The target is the T20D4.11-like domain-containing protein from Caenorhabditis briggsae.

Target sequence: MRKINTTCTDFLKCATKFKCGRTRKDVEEINKAVTLCDFHAFHLSPGWLDCVEKLDTTCVREWDPFPDLEGTEEENTVKQKEACRNFFGKDNCMEKEMLDMCSLDLWEDIRKHYLATNKVIKACDFD

Starting minibinder: MITRRQRRLRRLFEKVAQALREIYDSLSERFPGDEPDPDVPEFLAALEELMDETIERADELMR

Predicted structure:
Amino acid sequence: MRKINTTCTDFLKCATKFKCGRTRKDVEEINKAVTLCDFHAFHLSPGWLDCVEKLDTTCVREWDPFPDLEGTEEENTVKQKEACRNFFGKDNCMEKEMLDMCSLDLWEDIRKHYLATNKVIKACDFD
Amino acid sequence: MITRRQRRLRRLFEKVAQALREIYDSLSERFPGDEPDPDVPEFLAALEELMDETIERADELMR
């Protein structure tokens, strides 16, 4: 658990150094890796561990914004659309439950990290 | 012992590791191995370590 935090901190230092003097296209690729590093570290944060991990609600149990797409192309298209429609849970229940049972700060972090990771993985188009 | 949420997080970290590999491959093509800039192999090694730790995190969620 703490290994990934240490590795991420070391990676971020290396990425910052490496970006100096690189092209905009290279910086964009490096920043995708930074986004994924931050996403990992978030799941070791106190907000995630002390609140989200302790909730046993239907919303948290069923929240699956990046589902496995192991079916046919038609099945995967339907599954992806449903996951994107419910990206923060059915009827946006993750926002409500984080605000009610955790904190505004945690909700904002969840929203920020999951949307940024979505852009890297290109799972959902929210435009 | 493994909850549904833990299985989903494991699979999510596996997707993240795959995304990191794709970034690694893309950057490796843009920085040929014959260039003398020592920052290139240093960064690629750090990225590879991040990929390895991502996989280890996913494996830890199986226990």

All structures here are computed, so every effect on binding is a prediction rather than a measurement.

The first design makes three mutations in the binder's second helix: Phe43 to Tyr, Glu53 to Ile and Glu60 to Lys. Phe43 sits against the target's Phe11, Cys14, Ala15, Phe18 and Ile30, Glu53 lies along its Lys3, Ile4 and Thr7, and Glu60 grazes its Met1. Predicted binding is reduced, so the starting design remains the incumbent. Tyr43 and Ile53 keep the same neighbours, Lys60 finds no lasting partner, and binder Arg5 loses its salt bridge to target Glu53. The tyrosine hydroxyl may sit poorly in such a nonpolar patch, but its effect can't be separated from the others.

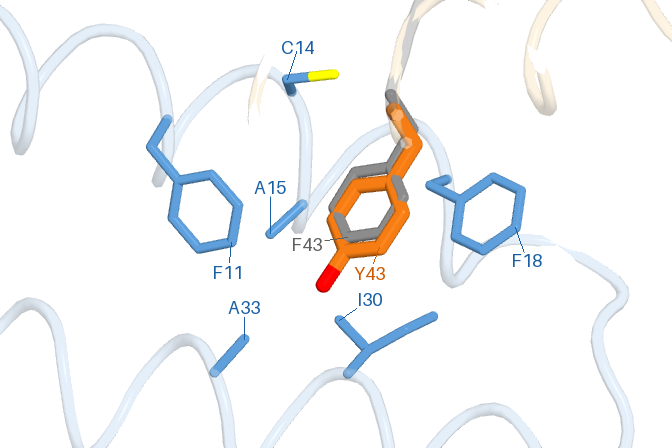
Binder Phe43 to Tyr, with the old side chain in gray, the new one in orange, and target Phe11, Cys14, Ala15, Phe18, Ile30 and Ala33 in blue. The close-ups each come from a single predicted structure, whose polar contacts are dashed; only those that persist from model to model count as bonds in the text.

Next come Leu9 to Tyr, Ala19 to Phe and Ile23 to Asn, all in the binder's first helix. Leu9 contacts target His43, Ala19 brushes target Leu36, and Ile23 rests on target Lys32 and Ala33. The modelled interaction gets weaker, and the set is dropped. Each new residue does find a partner: Tyr9 hydrogen-bonds to target Trp48, Phe19 reaches target Ile121, and Asn23 hydrogen-bonds to the backbone of target Glu29. These gains may not repay the nonpolar packing that Ile23 supplies.

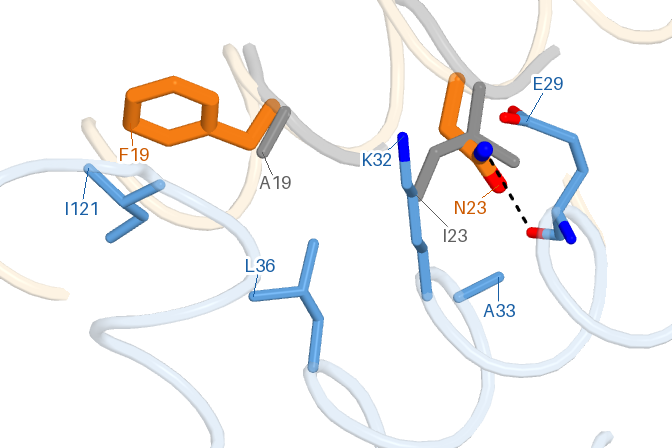
Binder Ile23 to Asn and Ala19 to Phe, with target Glu29, Lys32, Ala33, Leu36 and Ile121.

Arg4 to Asp reverses a charge near the start of the binder's first helix, where the arginine only skims target Arg61. Predicted binding is essentially unchanged, and the incumbent stays. Asp4 makes no consistent contact. An acid near a target arginine looks attractive on paper, but here it apparently lies too far out to pair up.

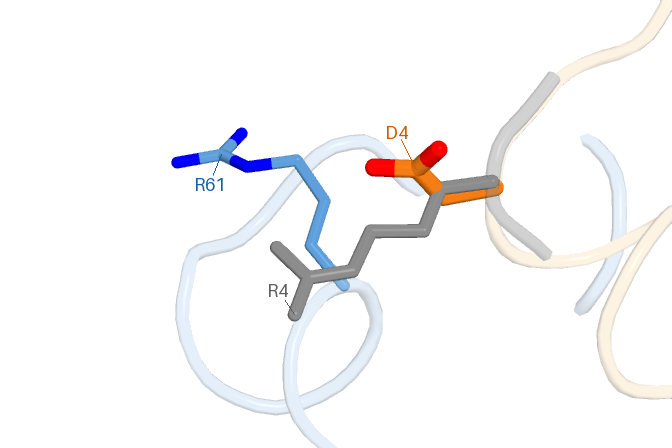
Binder Arg4 to Asp, shown with target Arg61.

Another design combines Arg8 to Asn and Arg11 to Asn in the binder's first helix with Leu50 to Val in its second. Arg8 hydrogen-bonds to the backbone of target Arg61 and touches target Asp64, Arg11 forms a salt bridge with target Asp68, and Leu50 meets target Thr7, Phe11 and Cys37. The combination is predicted to improve binding and becomes the incumbent.

Asn8 stays against Asp64, Asn11 hydrogen-bonds to Asp68, and Val50 keeps Phe11 and Cys37. Binder Glu53 also gains a hydrogen bond to target Thr7, and binder Glu60 a salt bridge to target Arg2. Shorter side chains may let the helices settle more comfortably, though no single mutation can take the credit.

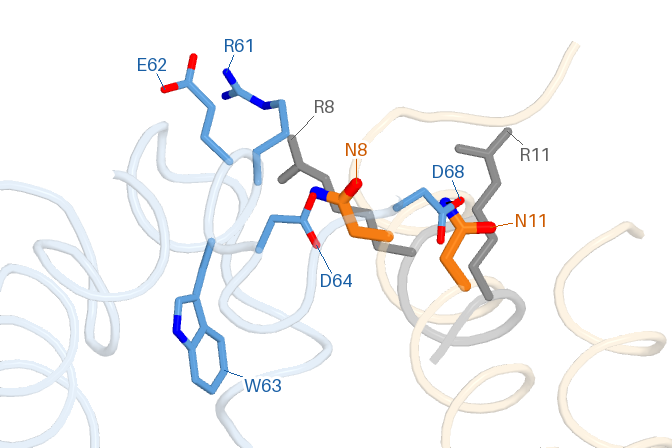
Binder Arg8 to Asn and Arg11 to Asn, with target Arg61, Glu62, Trp63, Asp64 and Asp68.

On that background, the binder gets Arg4 to Ala, Leu9 to Phe and, in its loop, Phe31 to Tyr. Arg4 now has a salt bridge to target Glu62, Leu9 lightly contacts target His43, Trp48 and Glu53, and Phe31 lies against target Phe18 and Arg22. Together the mutations are predicted to impair binding, and none is kept. Phe9 nestles among target His43, Trp48 and Trp63, and Tyr31 hydrogen-bonds to target Asp26. However, Ala4 cannot pair with Glu62, and binder Arg5 loses its salt bridge to target Glu53. The lost charge pairs may outweigh the added packing.

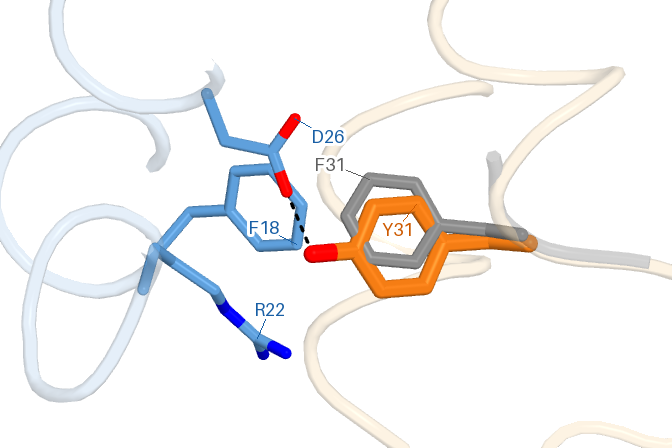
Binder Phe31 to Tyr, with target Phe18, Arg22 and Asp26.

Glu42 to Asp shortens an acid in the binder's second helix that touches target Cys14 and pairs with target Lys17. The modelled interaction is about as strong as before, so Glu42 stays. Asp42 hardly reaches Cys14 and no longer forms the salt bridge. That bridge seems to be worth little, as is common when water competes for both charges.

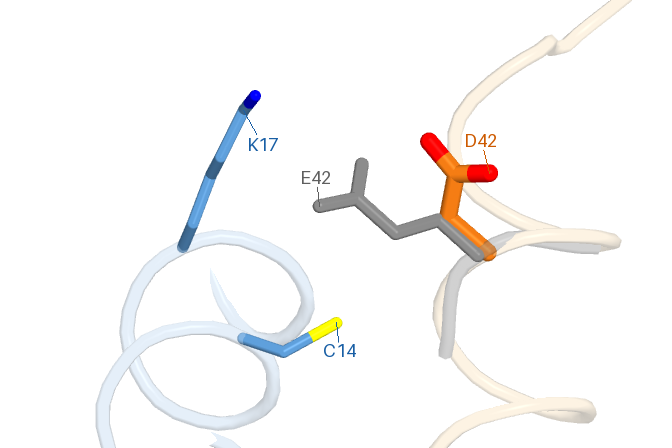
Binder Glu42 to Asp, with target Cys14 and Lys17.

The following design carries binder Leu9 to His, Arg30 to His and Glu53 to Gln. Leu9 has only its light contacts, while Arg30, at the end of the first helix, forms a salt bridge with target Asp26. Glu53 touches target Lys3 and hydrogen-bonds to the target's Thr7 and Ile4 backbone. Predicted binding is reduced, leaving the incumbent in place. His9 meets target Trp48, His30 trades the salt bridge for a hydrogen bond, and Gln53 stays beside Ile4 and Thr7 without either hydrogen bond. Poorer polar pairing is a plausible cause, but the individual effects are unresolved.

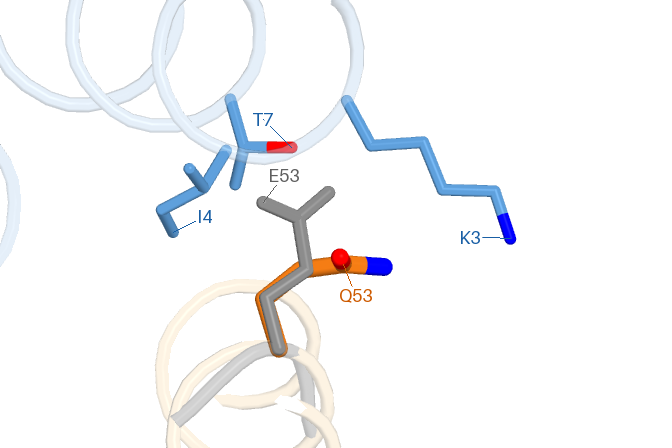
Binder Glu53 to Gln, with target Lys3, Ile4 and Thr7.

Leu20 to Pro alters a residue well inside the binder's first helix, where the leucine presses against target Ala33 and Leu36. The modelled interaction gets much weaker, and the mutation is discarded. No reliable bound arrangement emerges, so there are no new contacts to read. Proline lacks the backbone NH needed for helical hydrogen bonding, and it probably distorts the helix as well as removing the leucine's packing.

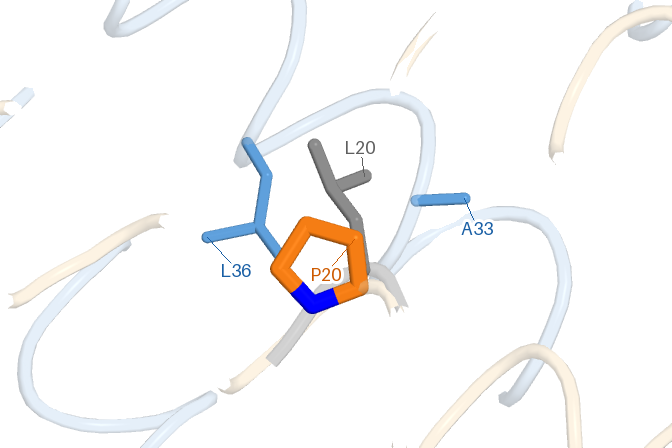
Binder Leu20 to Pro, with target Ala33 and Leu36.

About two turns earlier, Leu12 to Pro replaces a binder side chain surrounded by target Phe39, Phe66 and Tyr114. This is predicted to impair binding and is not carried forward. Pro12 retains only Phe39, and the neighbouring binder Asn11 loses its hold on target Asp68. Both reduced coverage of the aromatic cluster and local backbone strain could contribute.

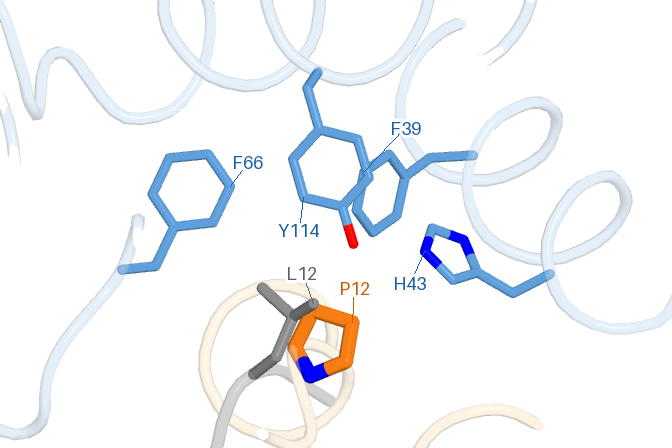
Binder Leu12 to Pro, with target Phe39, His43, Phe66 and Tyr114.

Leu20 to Ala returns to the binder leucine facing target Ala33 and Leu36. Predicted binding is sharply reduced, so the leucine stays. Ala20 manages only a glancing contact with Leu36. Because alanine suits helices well, this is more informative than the proline: it suggests that the leucine's nonpolar bulk is itself needed.

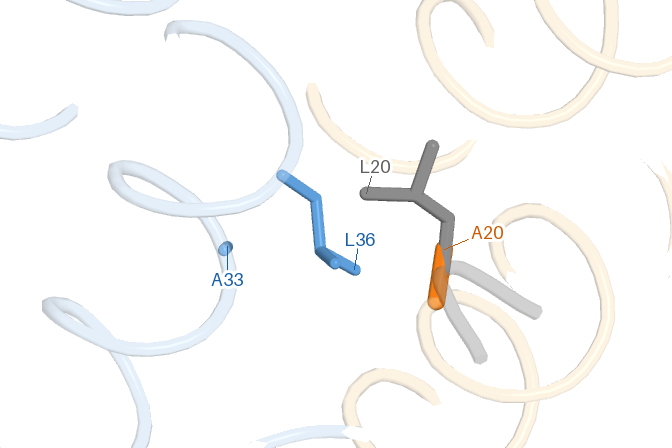
Binder Leu20 to Ala, with target Ala33 and Leu36.

Toward the end of the binder's first helix, Leu27 to Pro changes a residue lying against target Glu29. The mutation is predicted to impair binding severely, and the incumbent holds. The variant cannot be placed on the target with any confidence. Disruption of the helix is a likely reason, although with no other substitution here, the value of the side chain itself remains unknown.

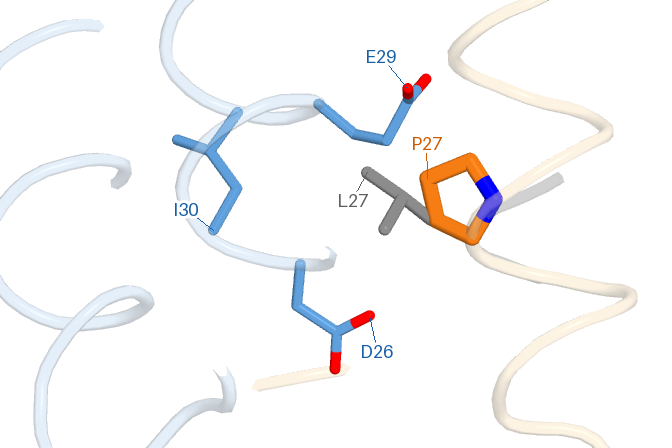
Binder Leu27 to Pro, with target Asp26, Glu29 and Ile30.

Lys15 to Ala trims a first-helix binder residue that contacts target Phe66 and hydrogen-bonds to the backbone of target Pro67. The modelled interaction gets stronger, making this the new incumbent. Ala15 only brushes target Phe66 and Ile121, but binder Arg5 and Asn8 gain hydrogen bonds to the backbones of target Val52 and Trp63, respectively. Binder Asn11 loses its hydrogen bond to target Asp68. The contacts at position 15 don't explain the gain. Perhaps replacing a long, flexible side chain with alanine steadies the helix or lets it seat better.

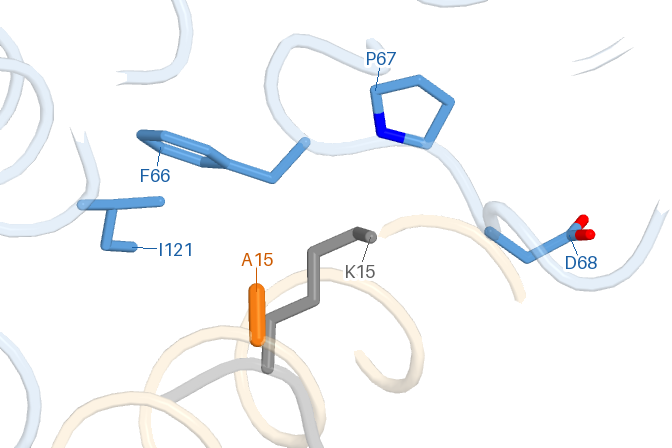
Binder Lys15 to Ala, with target Phe66, Pro67, Asp68 and Ile121.

With Ala15 in place, the next design adds binder Arg5 to Lys, Phe43 to Ile and Glu53 to Ala. Arg5, in the first helix, hydrogen-bonds to the target backbone at Val52, Glu53 and Leu55, touches target Val60 and forms a salt bridge with target Glu53. Phe43 covers the patch around target Phe11 and Phe18, and binder Glu53 lies along target Lys3, Ile4 and Thr7. There is no appreciable change in predicted binding, and the set is not adopted.

Lys5 keeps the backbone hydrogen bonds without the salt bridge, Ile43 reaches the same residues as the phenylalanine, and Ala53 keeps its neighbours but not the hydrogen bonds. Either all three mutations are tolerated or their effects cancel.

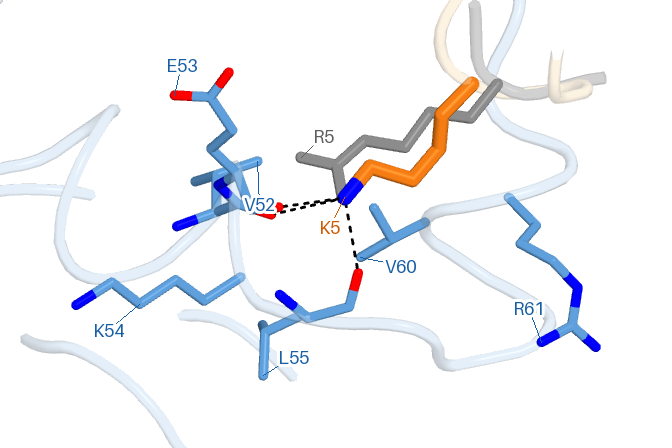
Binder Arg5 to Lys, with target Val52, Glu53, Lys54, Leu55, Val60 and Arg61.

Ile23 to Trp enlarges the binder's first-helix residue that rests on target Lys32 and Ala33. Predicted binding is greatly reduced, and Ile23 is retained. The modelling gives no trustworthy placement for this binder. The indole may simply not fit. The earlier design containing Asn23 is also consistent with a preference for a medium-sized nonpolar residue, though it carries other mutations.

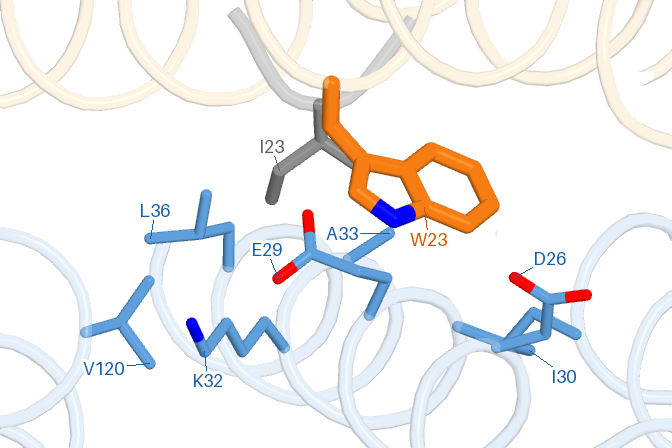
Binder Ile23 to Trp, overlaid on the earlier design's pose, with target Asp26, Glu29, Ile30, Lys32, Ala33, Leu36 and Val120.

Leu12 to Ala shortens the binder leucine that now contacts target Phe39, His43, Phe66 and Tyr114. The modelled interaction becomes far weaker, so the incumbent stands. Ala12 still touches Phe39 and Phe66 but loses His43 and Tyr114, and binder Arg5 loses its hydrogen bonds to the backbone of target Val52 and Glu53. Alanine and proline both give up Tyr114, which suggests that this aromatic pocket needs a side chain long enough to fill it.

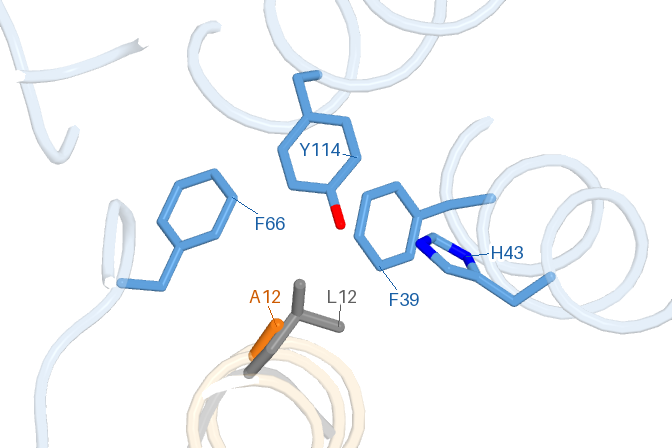
Binder Leu12 to Ala, with target Phe39, His43, Phe66 and Tyr114.

Phe43 to Val removes the ring in the binder's second helix that contacts target Phe11, Cys14, Ala15, Phe18 and Ile30. Predicted binding is improved, and the mutation is kept. Val43 holds all those partners except Ile30, while binder Asp39 loses a salt bridge to target Lys17. The contacts alone don't account for the improvement. A compact nonpolar residue may fit this patch with less crowding, which would agree with isoleucine appearing in a neutral design and tyrosine in an unfavorable one.

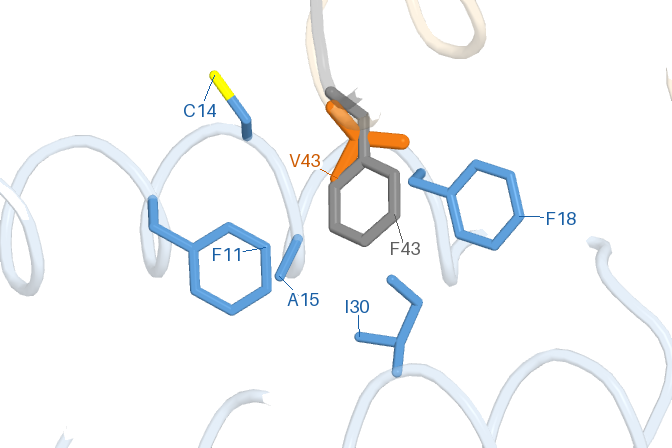
Binder Phe43 to Val, with target Phe11, Cys14, Ala15, Phe18 and Ile30.

That design is the best overall, with predicted binding far better than the start's. It carries Arg8 to Asn, Arg11 to Asn, Lys15 to Ala, Phe43 to Val and Leu50 to Val, and its interface is modelled with confidence.

Final sequence: MITRRQRNLRNLFEAVAQALREIYDSLSERFPGDEPDPDVPEVLAALEEVMDETIERADELMR

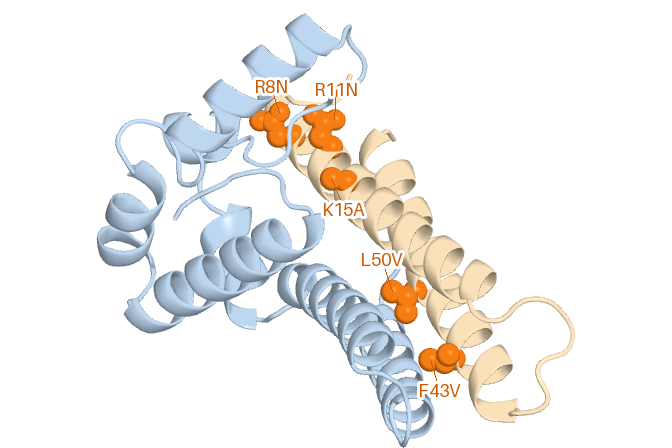
The final complex, with the target in pale blue, the binder in pale orange and the side chains that differ from the start as orange spheres.

Against this target, the predictions favor a first helix with medium-sized aliphatic anchors: binder Leu12 among target Phe39, His43, Phe66 and Tyr114, Leu20 on target Ala33 and Leu36, and Ile23 on target Lys32 and Ala33. Elsewhere they favor smaller side chains than the starting ones. Alanine suits binder position 15, and valine suits position 43, facing target Phe11 and Phe18. Binder Val50 near target Cys37, and Asn8 and Asn11 along the target's Arg61 to Asp68 stretch, are supported only as a group.

The predictions argue against proline in the binder's first helix, alanine at positions 12 or 20, and tryptophan at 23. Ring-bearing residues at binder position 9 appear only in unfavorable combinations, so they deserve caution. The single mutations to aspartate at binder positions 4 and 42 make little difference, which suggests that a nonpolar face of well-matched size matters more to predicted binding than those charges do.